A loop of the target presents a valine just after two glycines, a hydrophobic knob beside a stretch with no side chains at all. The target is an integron cassette protein from Bacteroidota, annotated as containing a VCH-CASS1 chain domain, and the sequence shown may be only one domain of it. The binder is a nanobody. All structures and effects here are computed, and none has been confirmed by experiment.

Target: MDRADHHAGNVEGVSLALLGAIVWKSDKEIEVREYNGSPANMIWFWVDGNRYAMSYNHSTEQIELKERTHKGGVLHSFDNTTSYQEIIEIFNNL

Starting nanobody: QVQLVESGGGLVQPGGSLRLSCAASGFTVSDAVFNWYRQVPGQGLEWVTSITYDGTLYYADSVKGRFTVSRDNPKSTVSLQMNSLKPEDTGVYYCMAVPREYYGKKHWGQGTQVTVSS

Backbone model:
Amino acid sequence: MDRADHHAGNVEGVSLALLGAIVWKSDKEIEVREYNGSPANMIWFWVDGNRYAMSYNHSTEQIELKERTHKGGVLHSFDNTTSYQEIIEIFNNL
Amino acid sequence: QVQLVESGGGLVQPGGSLRLSCAASGFTVSDAVFNWYRQVPGQGLEWVTSITYDGTLYYADSVKGRFTVSRDNPKSTVSLQMNSLKPEDTGVYYCMAVPREYYGKKHWGQGTQVTVSS
């Protein structure tokens, strides 16, 4: 997660807000894994029995929220234009 | 109100092609993530492909190189071109949209049947 702040200026601010939202909503341990050849930029968390994956996409310079795994359906993409209010509403709808 | 209507399904022989269409209304199509899912007989719902706000494309490993998703924002449609179809591609294909203005809420179409059989 935090490695994205050094390489992806388009998501530095939003990544901090997303981490806060994950900690706020997660009801189980939050899992972080280093991706092969990249800094740790994948996180898994649980809300109300549902698993989600969040990862940084270097090509789009956005953070993506996906169902279950990093190879699941895409629910949302985030960058520094995403407001904290949008993040709150998104996490309330998980 | 959000509405998604899939079309273009049908019966096709192995190796054939189909083009599915998802007509969308009730939201800003360019500001939504679209996913295609399929319900395969004897299995649960399987994710197939995604197209994000900026046009980034994702594909399940089982369809890479054979399927292509695209979006036509002026026509408010998302299309799925399916080539080199196999019997295991048989199923009901659903369009699912996640409009940004609905804050991550999923919206589903009714589905369209694709049958790949001799």

Residues are numbered sequentially along each chain, without an antibody numbering scheme. The target's valine is Val74. Around it, the site takes in strands carrying Glu64, Glu67 and Leu75 to Ser77, and a helix running through Glu86 and Asn93. Each trial makes a mutation in the nanobody and compares it with the template, the best design so far, which at first is the starting sequence.

Could S50Q, in CDR2, weaken the interaction with the target?

Result: Yes, it is predicted to weaken it greatly. The binder's Ser50 sits against the target's Val74, and with glutamine there, no reliable complex emerges. The longer side chain probably lacks room so close to the loop.

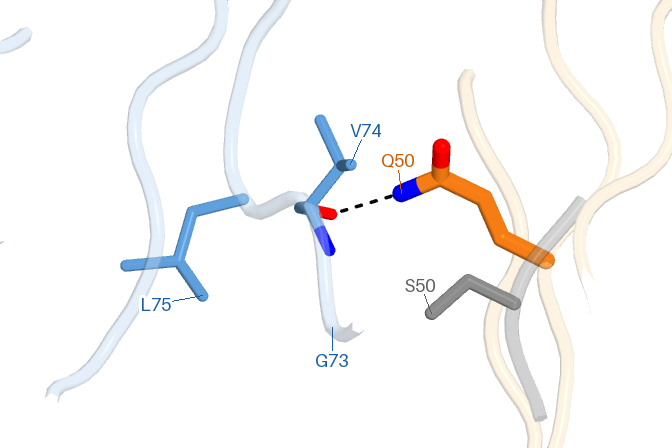
S50Q near the target's Gly73, Val74 and Leu75, with the old side chain in gray, the new one in orange and target residues in blue. Only one of the repeated predictions is pictured each time, with dashes for its possible hydrogen bonds; the discussion ignores those that don't recur across predictions.

Is the CDR2 variant Y58F predicted to bind more strongly?

Result: No, it appears comparable. The binder's Tyr58 hydrogen-bonds to the target's Asn57 and Glu64 and rests against Glu64 and Val74. Phenylalanine loses the hydrogen bonds but keeps the packing, which suggests that the ring matters more than its hydroxyl.

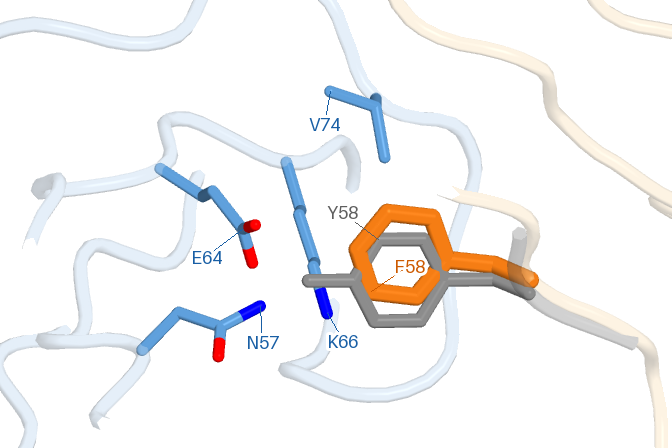
Y58F with the target's Asn57, Glu64, Lys66 and Val74.

If Y103D were made in CDR3, would you expect a stronger or weaker binder?

Result: Much weaker, by prediction. The binder's Tyr103 lies along Glu86, Glu89 and Ile90 of the target helix, and its backbone hydrogen-bonds to Asn93. The aspartate variant cannot be placed with confidence. Losing the ring and bringing a negative charge near the glutamates may be more than this template can absorb.

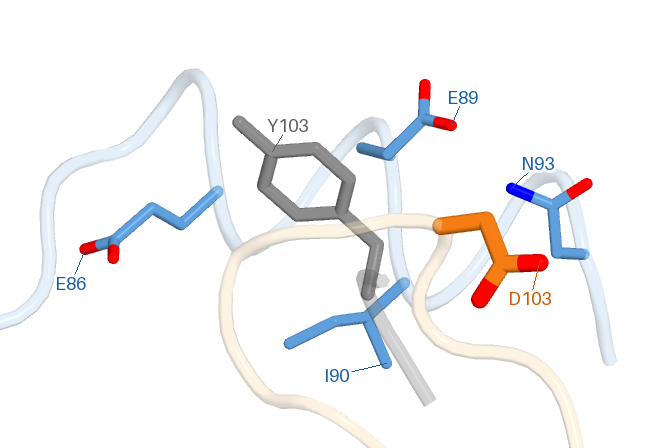
Y103D with the target's Glu86, Glu89, Ile90 and Asn93.

Should S50I be considered a predicted gain-of-binding variant?

Result: No, it is computed to lose binding heavily. Isoleucine might seem a natural partner for the target's Val74, yet replacing the serine that touches it leaves no trustworthy pose. With a polar and a hydrophobic replacement both faring badly, size is the likelier problem.

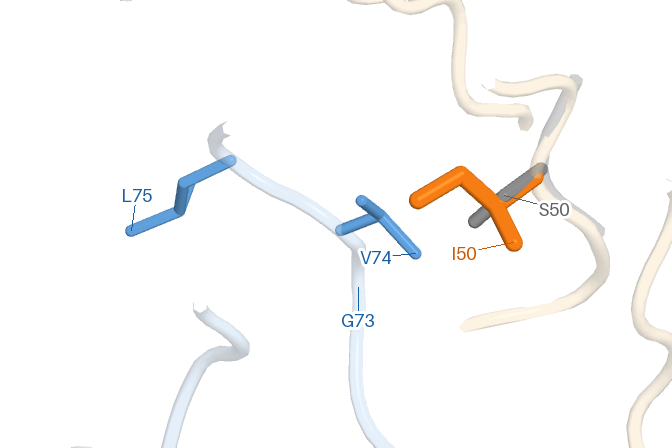
S50I laid onto the earlier design's pose, with the target's Gly73, Val74 and Leu75.

How would you classify the predicted effect of K105L, in CDR3, on affinity: enhancing, neutral or detrimental?

Result: Neutral. The binder's Lys105 leans on the target's Asn93 without forming a salt bridge, and leucine makes the same contact. The positive charge seems dispensable here.

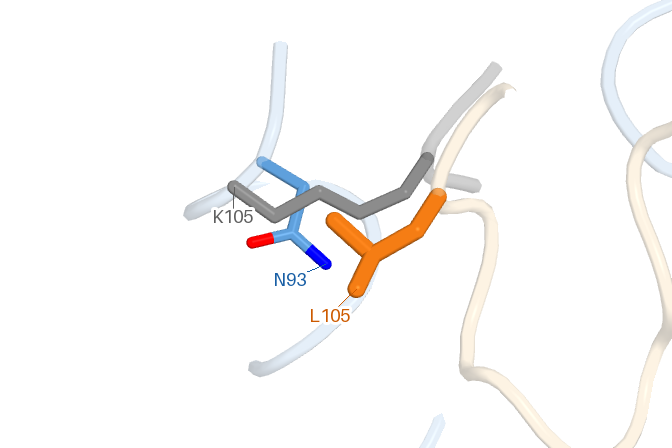
K105L beside the target's Asn93.

Could you say whether Y58V is a favourable change for binding?

Result: It is predicted to be unfavourable. The tyrosine's hydrogen bonds and its packing against the target's Glu64 and Val74 give way to an uncertain pose. Since phenylalanine was tolerated, the likely cause is that short, branched valine cannot cover the surface a ring does.

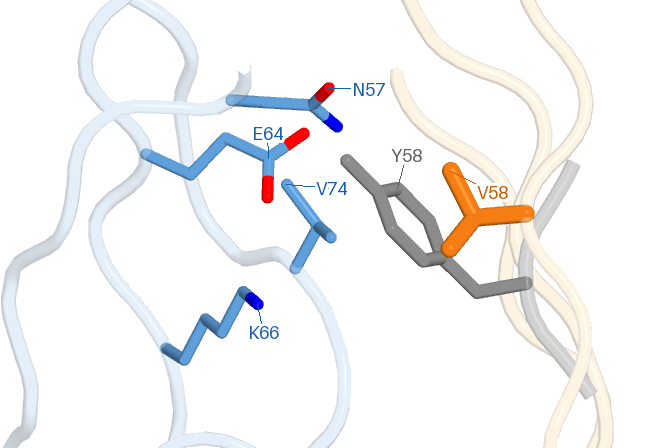
Y58V with the target's Asn57, Glu64, Lys66 and Val74.

Could R100N, in CDR3, weaken the interaction?

Result: Yes, a large loss is predicted. The binder's Arg100 runs past the target's His76 and forms a salt bridge with Glu86. Asparagine, which is short and uncharged, yields no dependable complex, so arginine's reach, charge or both appear to matter.

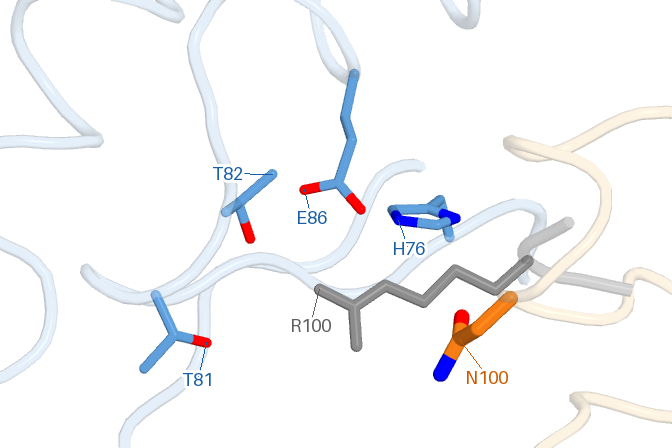
R100N with the target's His76, Thr81, Thr82 and Glu86.

Is the Y103H variant predicted to bind more strongly?

Result: No, it looks about equal. Histidine gives up the tyrosine's contact with the target's Glu86 but retains Glu89, Ile90 and the backbone hydrogen bond to Asn93. Elsewhere, the binder's Lys106 settles against the target's Glu67. A smaller ring seems adequate along this helix.

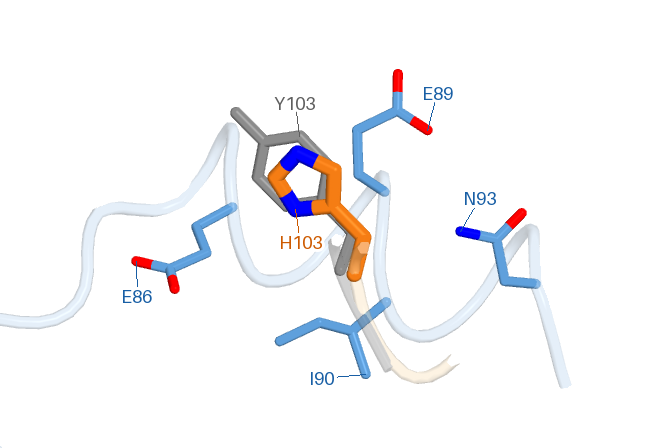
Y103H with the target's Glu86, Glu89, Ile90 and Asn93.

If N35Y were made in CDR1, would you expect a stronger or weaker binder?

Result: Far weaker, as modelled. The binder's Asn35 nestles against the target's Gly73 and hydrogen-bonds to the backbone of Val74. With tyrosine, the arrangement of the complex becomes uncertain. A bulky ring probably cannot fit where the nanobody approaches the target's main chain so closely.

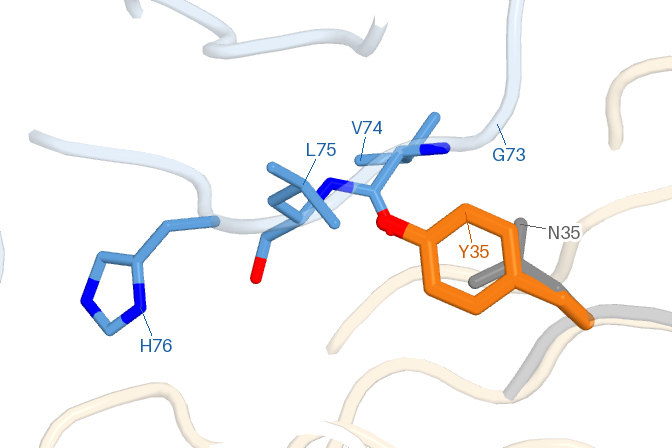
N35Y laid onto the earlier design's pose, with the target's Gly73, Val74, Leu75 and His76.

Should D54V, in CDR2, be considered a predicted gain-of-binding variant?

Result: Yes, it is computed to gain binding. The binder's Asp54 only grazes the target's Thr60 and Gln62, whereas valine fits against both. The binder's Tyr53 also gains a hydrogen bond to the backbone of the target's Ser77, and its Tyr58 reaches the target's Lys66. Removing a charge that had no partner may let CDR2 sit closer. D54V joins the template.

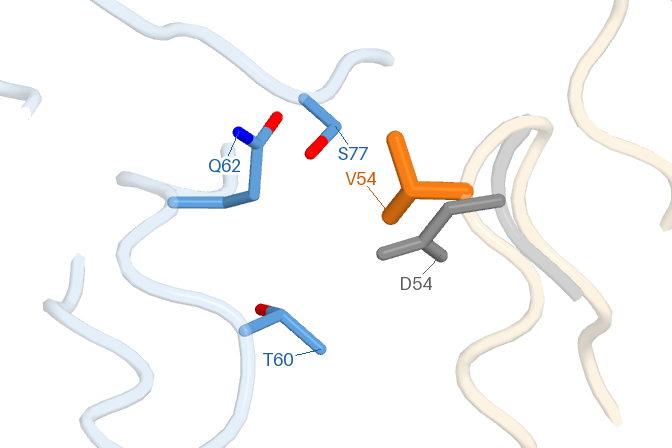
D54V with the target's Thr60, Gln62 and Ser77.

Is the predicted effect of V54T on affinity enhancing, neutral or detrimental?

Result: Neutral. Threonine only brushes the target's Thr60, where valine met both Thr60 and Gln62. That this costs nothing clear hints that the earlier gain owed more to removing aspartate, or to a branched shape, than to those contacts. Valine stays.

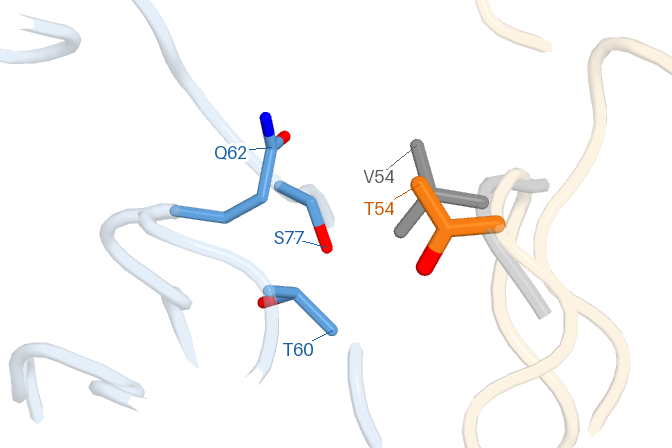
V54T with the target's Thr60, Gln62 and Ser77.

Could you say whether V33L, in CDR1, is a favourable change for binding?

Result: It is predicted to be neither favourable nor harmful. The binder's Val33 touches the target's Val74, and leucine extends this to Leu75 and His76. However, the binder's Val98 loses its own contact with Leu75, so the gain and loss may cancel.

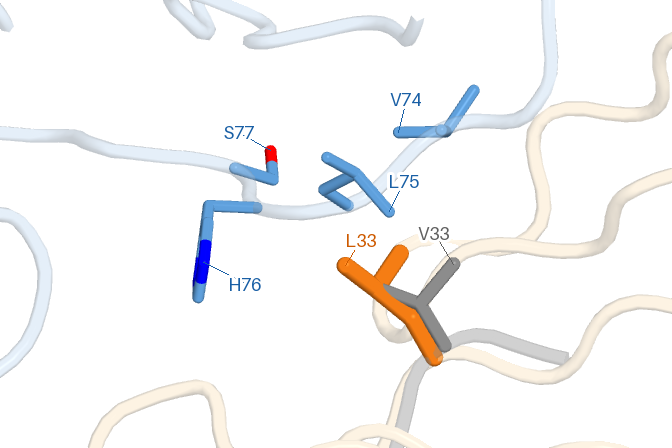
V33L with the target's Val74, Leu75, His76 and Ser77.

Could R100F weaken the interaction?

Result: Yes, the modelled interaction is much weaker. Phenylalanine offers bulk but cannot replace arginine's salt bridge with the target's Glu86, and no credible pose is found. Taken with the asparagine variant, this points to a need for a long, positively charged side chain.

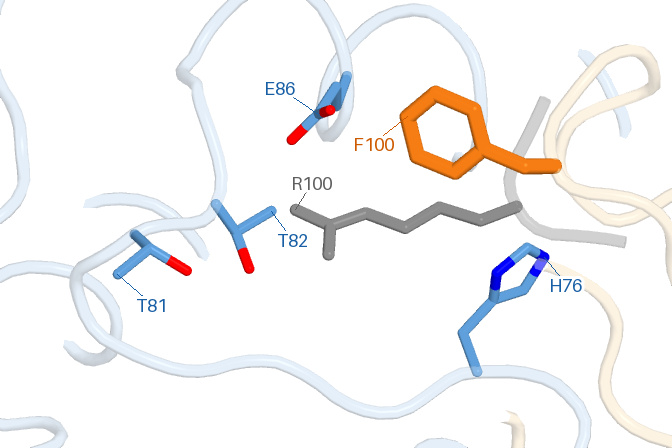
R100F with the target's His76, Thr81, Thr82 and Glu86.

On the template that now carries Val54, is Y103D predicted to bind more strongly?

Result: No, it appears comparable, although the same mutation was very damaging on the starting design. Aspartate loses the ring's contacts with the target's Glu86 and Glu89 but keeps the backbone hydrogen bond to Asn93. The binder's Val98 now touches the target's His76, and the backbone of its Gly104 hydrogen-bonds to that histidine. Perhaps a better-seated CDR2 lets CDR3 adjust. An outcome on one template need not carry over to another.

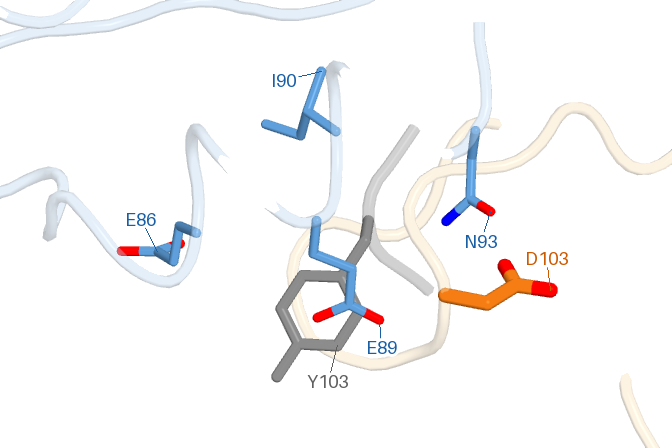
Y103D on the Val54 template, with the target's Glu86, Glu89, Ile90 and Asn93.

If S50A were made, would you expect a stronger or weaker binder?

Result: Neither, as predicted binding is much as before. In this template, the binder's Ser50 both touches the target's Val74 and hydrogen-bonds to its backbone. Alanine keeps only the packing. Set beside glutamine and isoleucine, this suggests that being small is the main requirement.

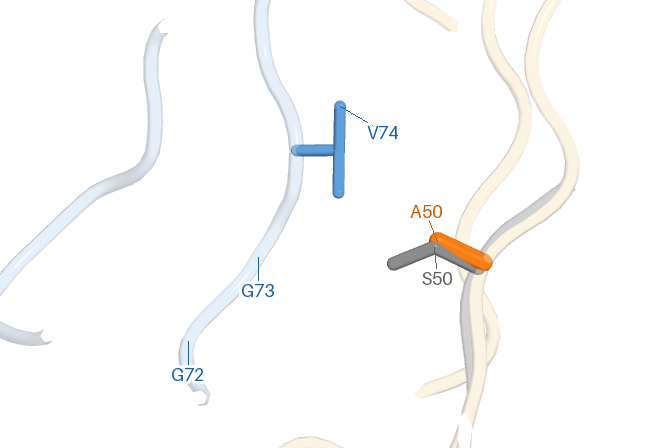
S50A with the target's Gly72, Gly73 and Val74.

Should V33I be considered a predicted gain-of-binding variant?

Result: Yes, its modelled binding is stronger. Isoleucine keeps valine's contact with the target's Val74 and adds His76. Unlike leucine, it preserves valine's branch close to the backbone, which may let it fill space without displacing the binder's Val98. V33I is carried forward alongside D54V.

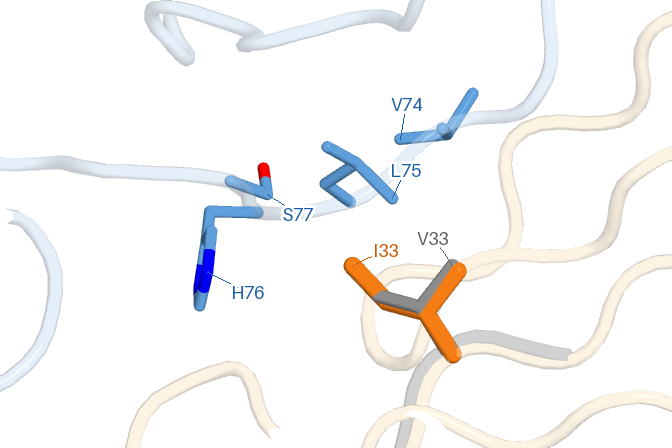
V33I with the target's Val74, Leu75, His76 and Ser77.

How would you classify the predicted effect of T56V, in CDR2, on affinity: enhancing, neutral or detrimental?

Result: Neutral. The binder's Thr56 skims the target's Asn57, Thr60 and Glu64, while the similarly shaped valine rests against Thr60. The position seems too lightly engaged for a swap of hydroxyl for methyl to matter.

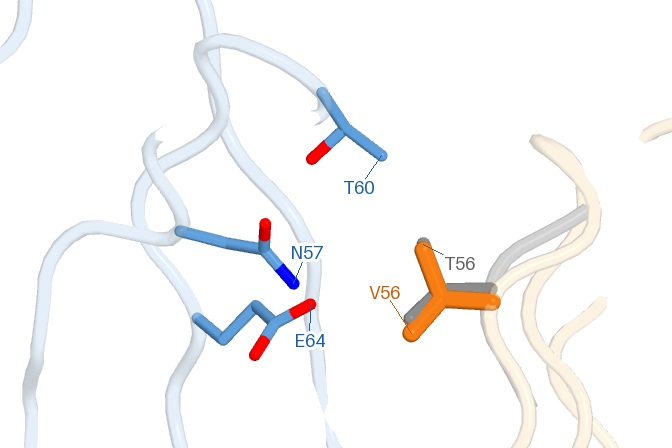
T56V with the target's Asn57, Thr60 and Glu64.

Could you say whether V98T, in CDR3, is a favourable change for binding?

Result: It is predicted to be favourable. The binder's Val98 simply presses against the target's Leu75, whereas threonine hydrogen-bonds to that residue's backbone. New packing also appears between the binder's Ile33, Tyr37 and Lys106 and the target's Ser77, Glu67 and Leu75, respectively. The hydroxyl probably satisfies an available backbone group without adding bulk. V98T joins the template.

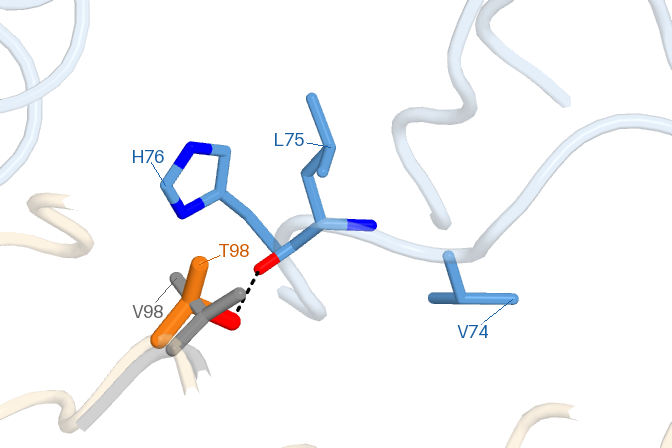
V98T with the target's Val74, Leu75 and His76.

Could K106R, in CDR3, weaken the interaction?

Result: Unlikely, since it is computed to stay similar. The binder's Lys106 forms a salt bridge with the target's Glu67 and lies against Leu75. Arginine keeps the Leu75 contact but loses the bridge, and the contacts do not explain why this costs so little. Lysine stays.

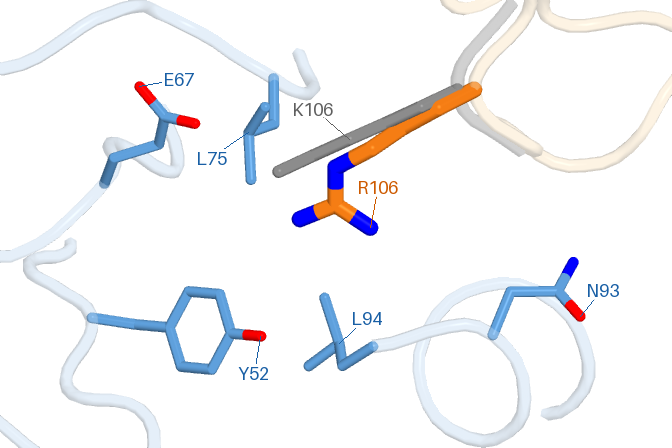
K106R with the target's Tyr52, Glu67, Leu75, Asn93 and Leu94.

The best design overall is V33I+D54V+V98T. Its modelled interface is confident, and it is predicted to bind far better than the starting nanobody.

Final nanobody: QVQLVESGGGLVQPGGSLRLSCAASGFTVSDAIFNWYRQVPGQGLEWVTSITYVGTLYYADSVKGRFTVSRDNPKSTVSLQMNSLKPEDTGVYYCMATPREYYGKKHWGQGTQVTVSS

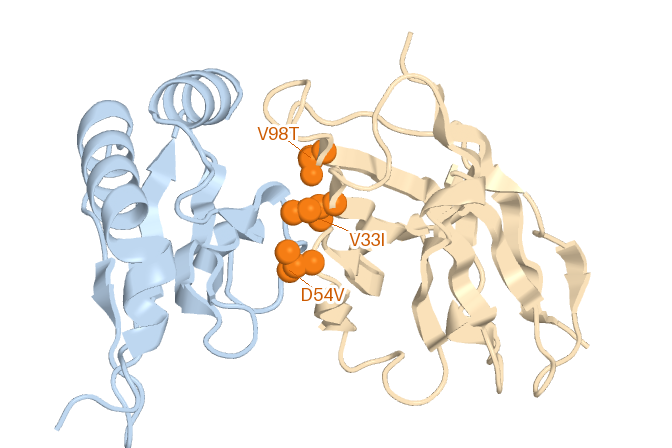
The final complex, with the target in pale blue, the binder in pale orange and the side chains changed by V33I+D54V+V98T as orange spheres.

The predictions favour a binder that fits closely around the target's Val74 and engages the backbone from there to Ser77. On the binder, that means asparagine at 35, a small serine or alanine at 50, isoleucine at 33 and an aromatic ring at 58. Threonine at 98 adds a hydrogen bond to the target's Leu75 backbone, and uncharged, branched valine or threonine suits position 54, near the target's Thr60 and Gln62.

Toward the helix, the predictions favour keeping the binder's Arg100, which pairs with the target's Glu86 and in the final design also hydrogen-bonds to Thr81. The binder's Tyr37 and Lys106 meet the target's Glu67, and its Trp47 and Asp61 meet the loop from Lys71 to Gly73, though of these binder residues only Lys106 was varied. Positions 56, 105 and 106 tolerate the replacements tried, and a ring at 103 is the safer choice because aspartate's effect depends on the template. The changes to avoid are added bulk at 35 or 50, loss of the ring at 58, a return to aspartate at 54 and an uncharged residue at 100.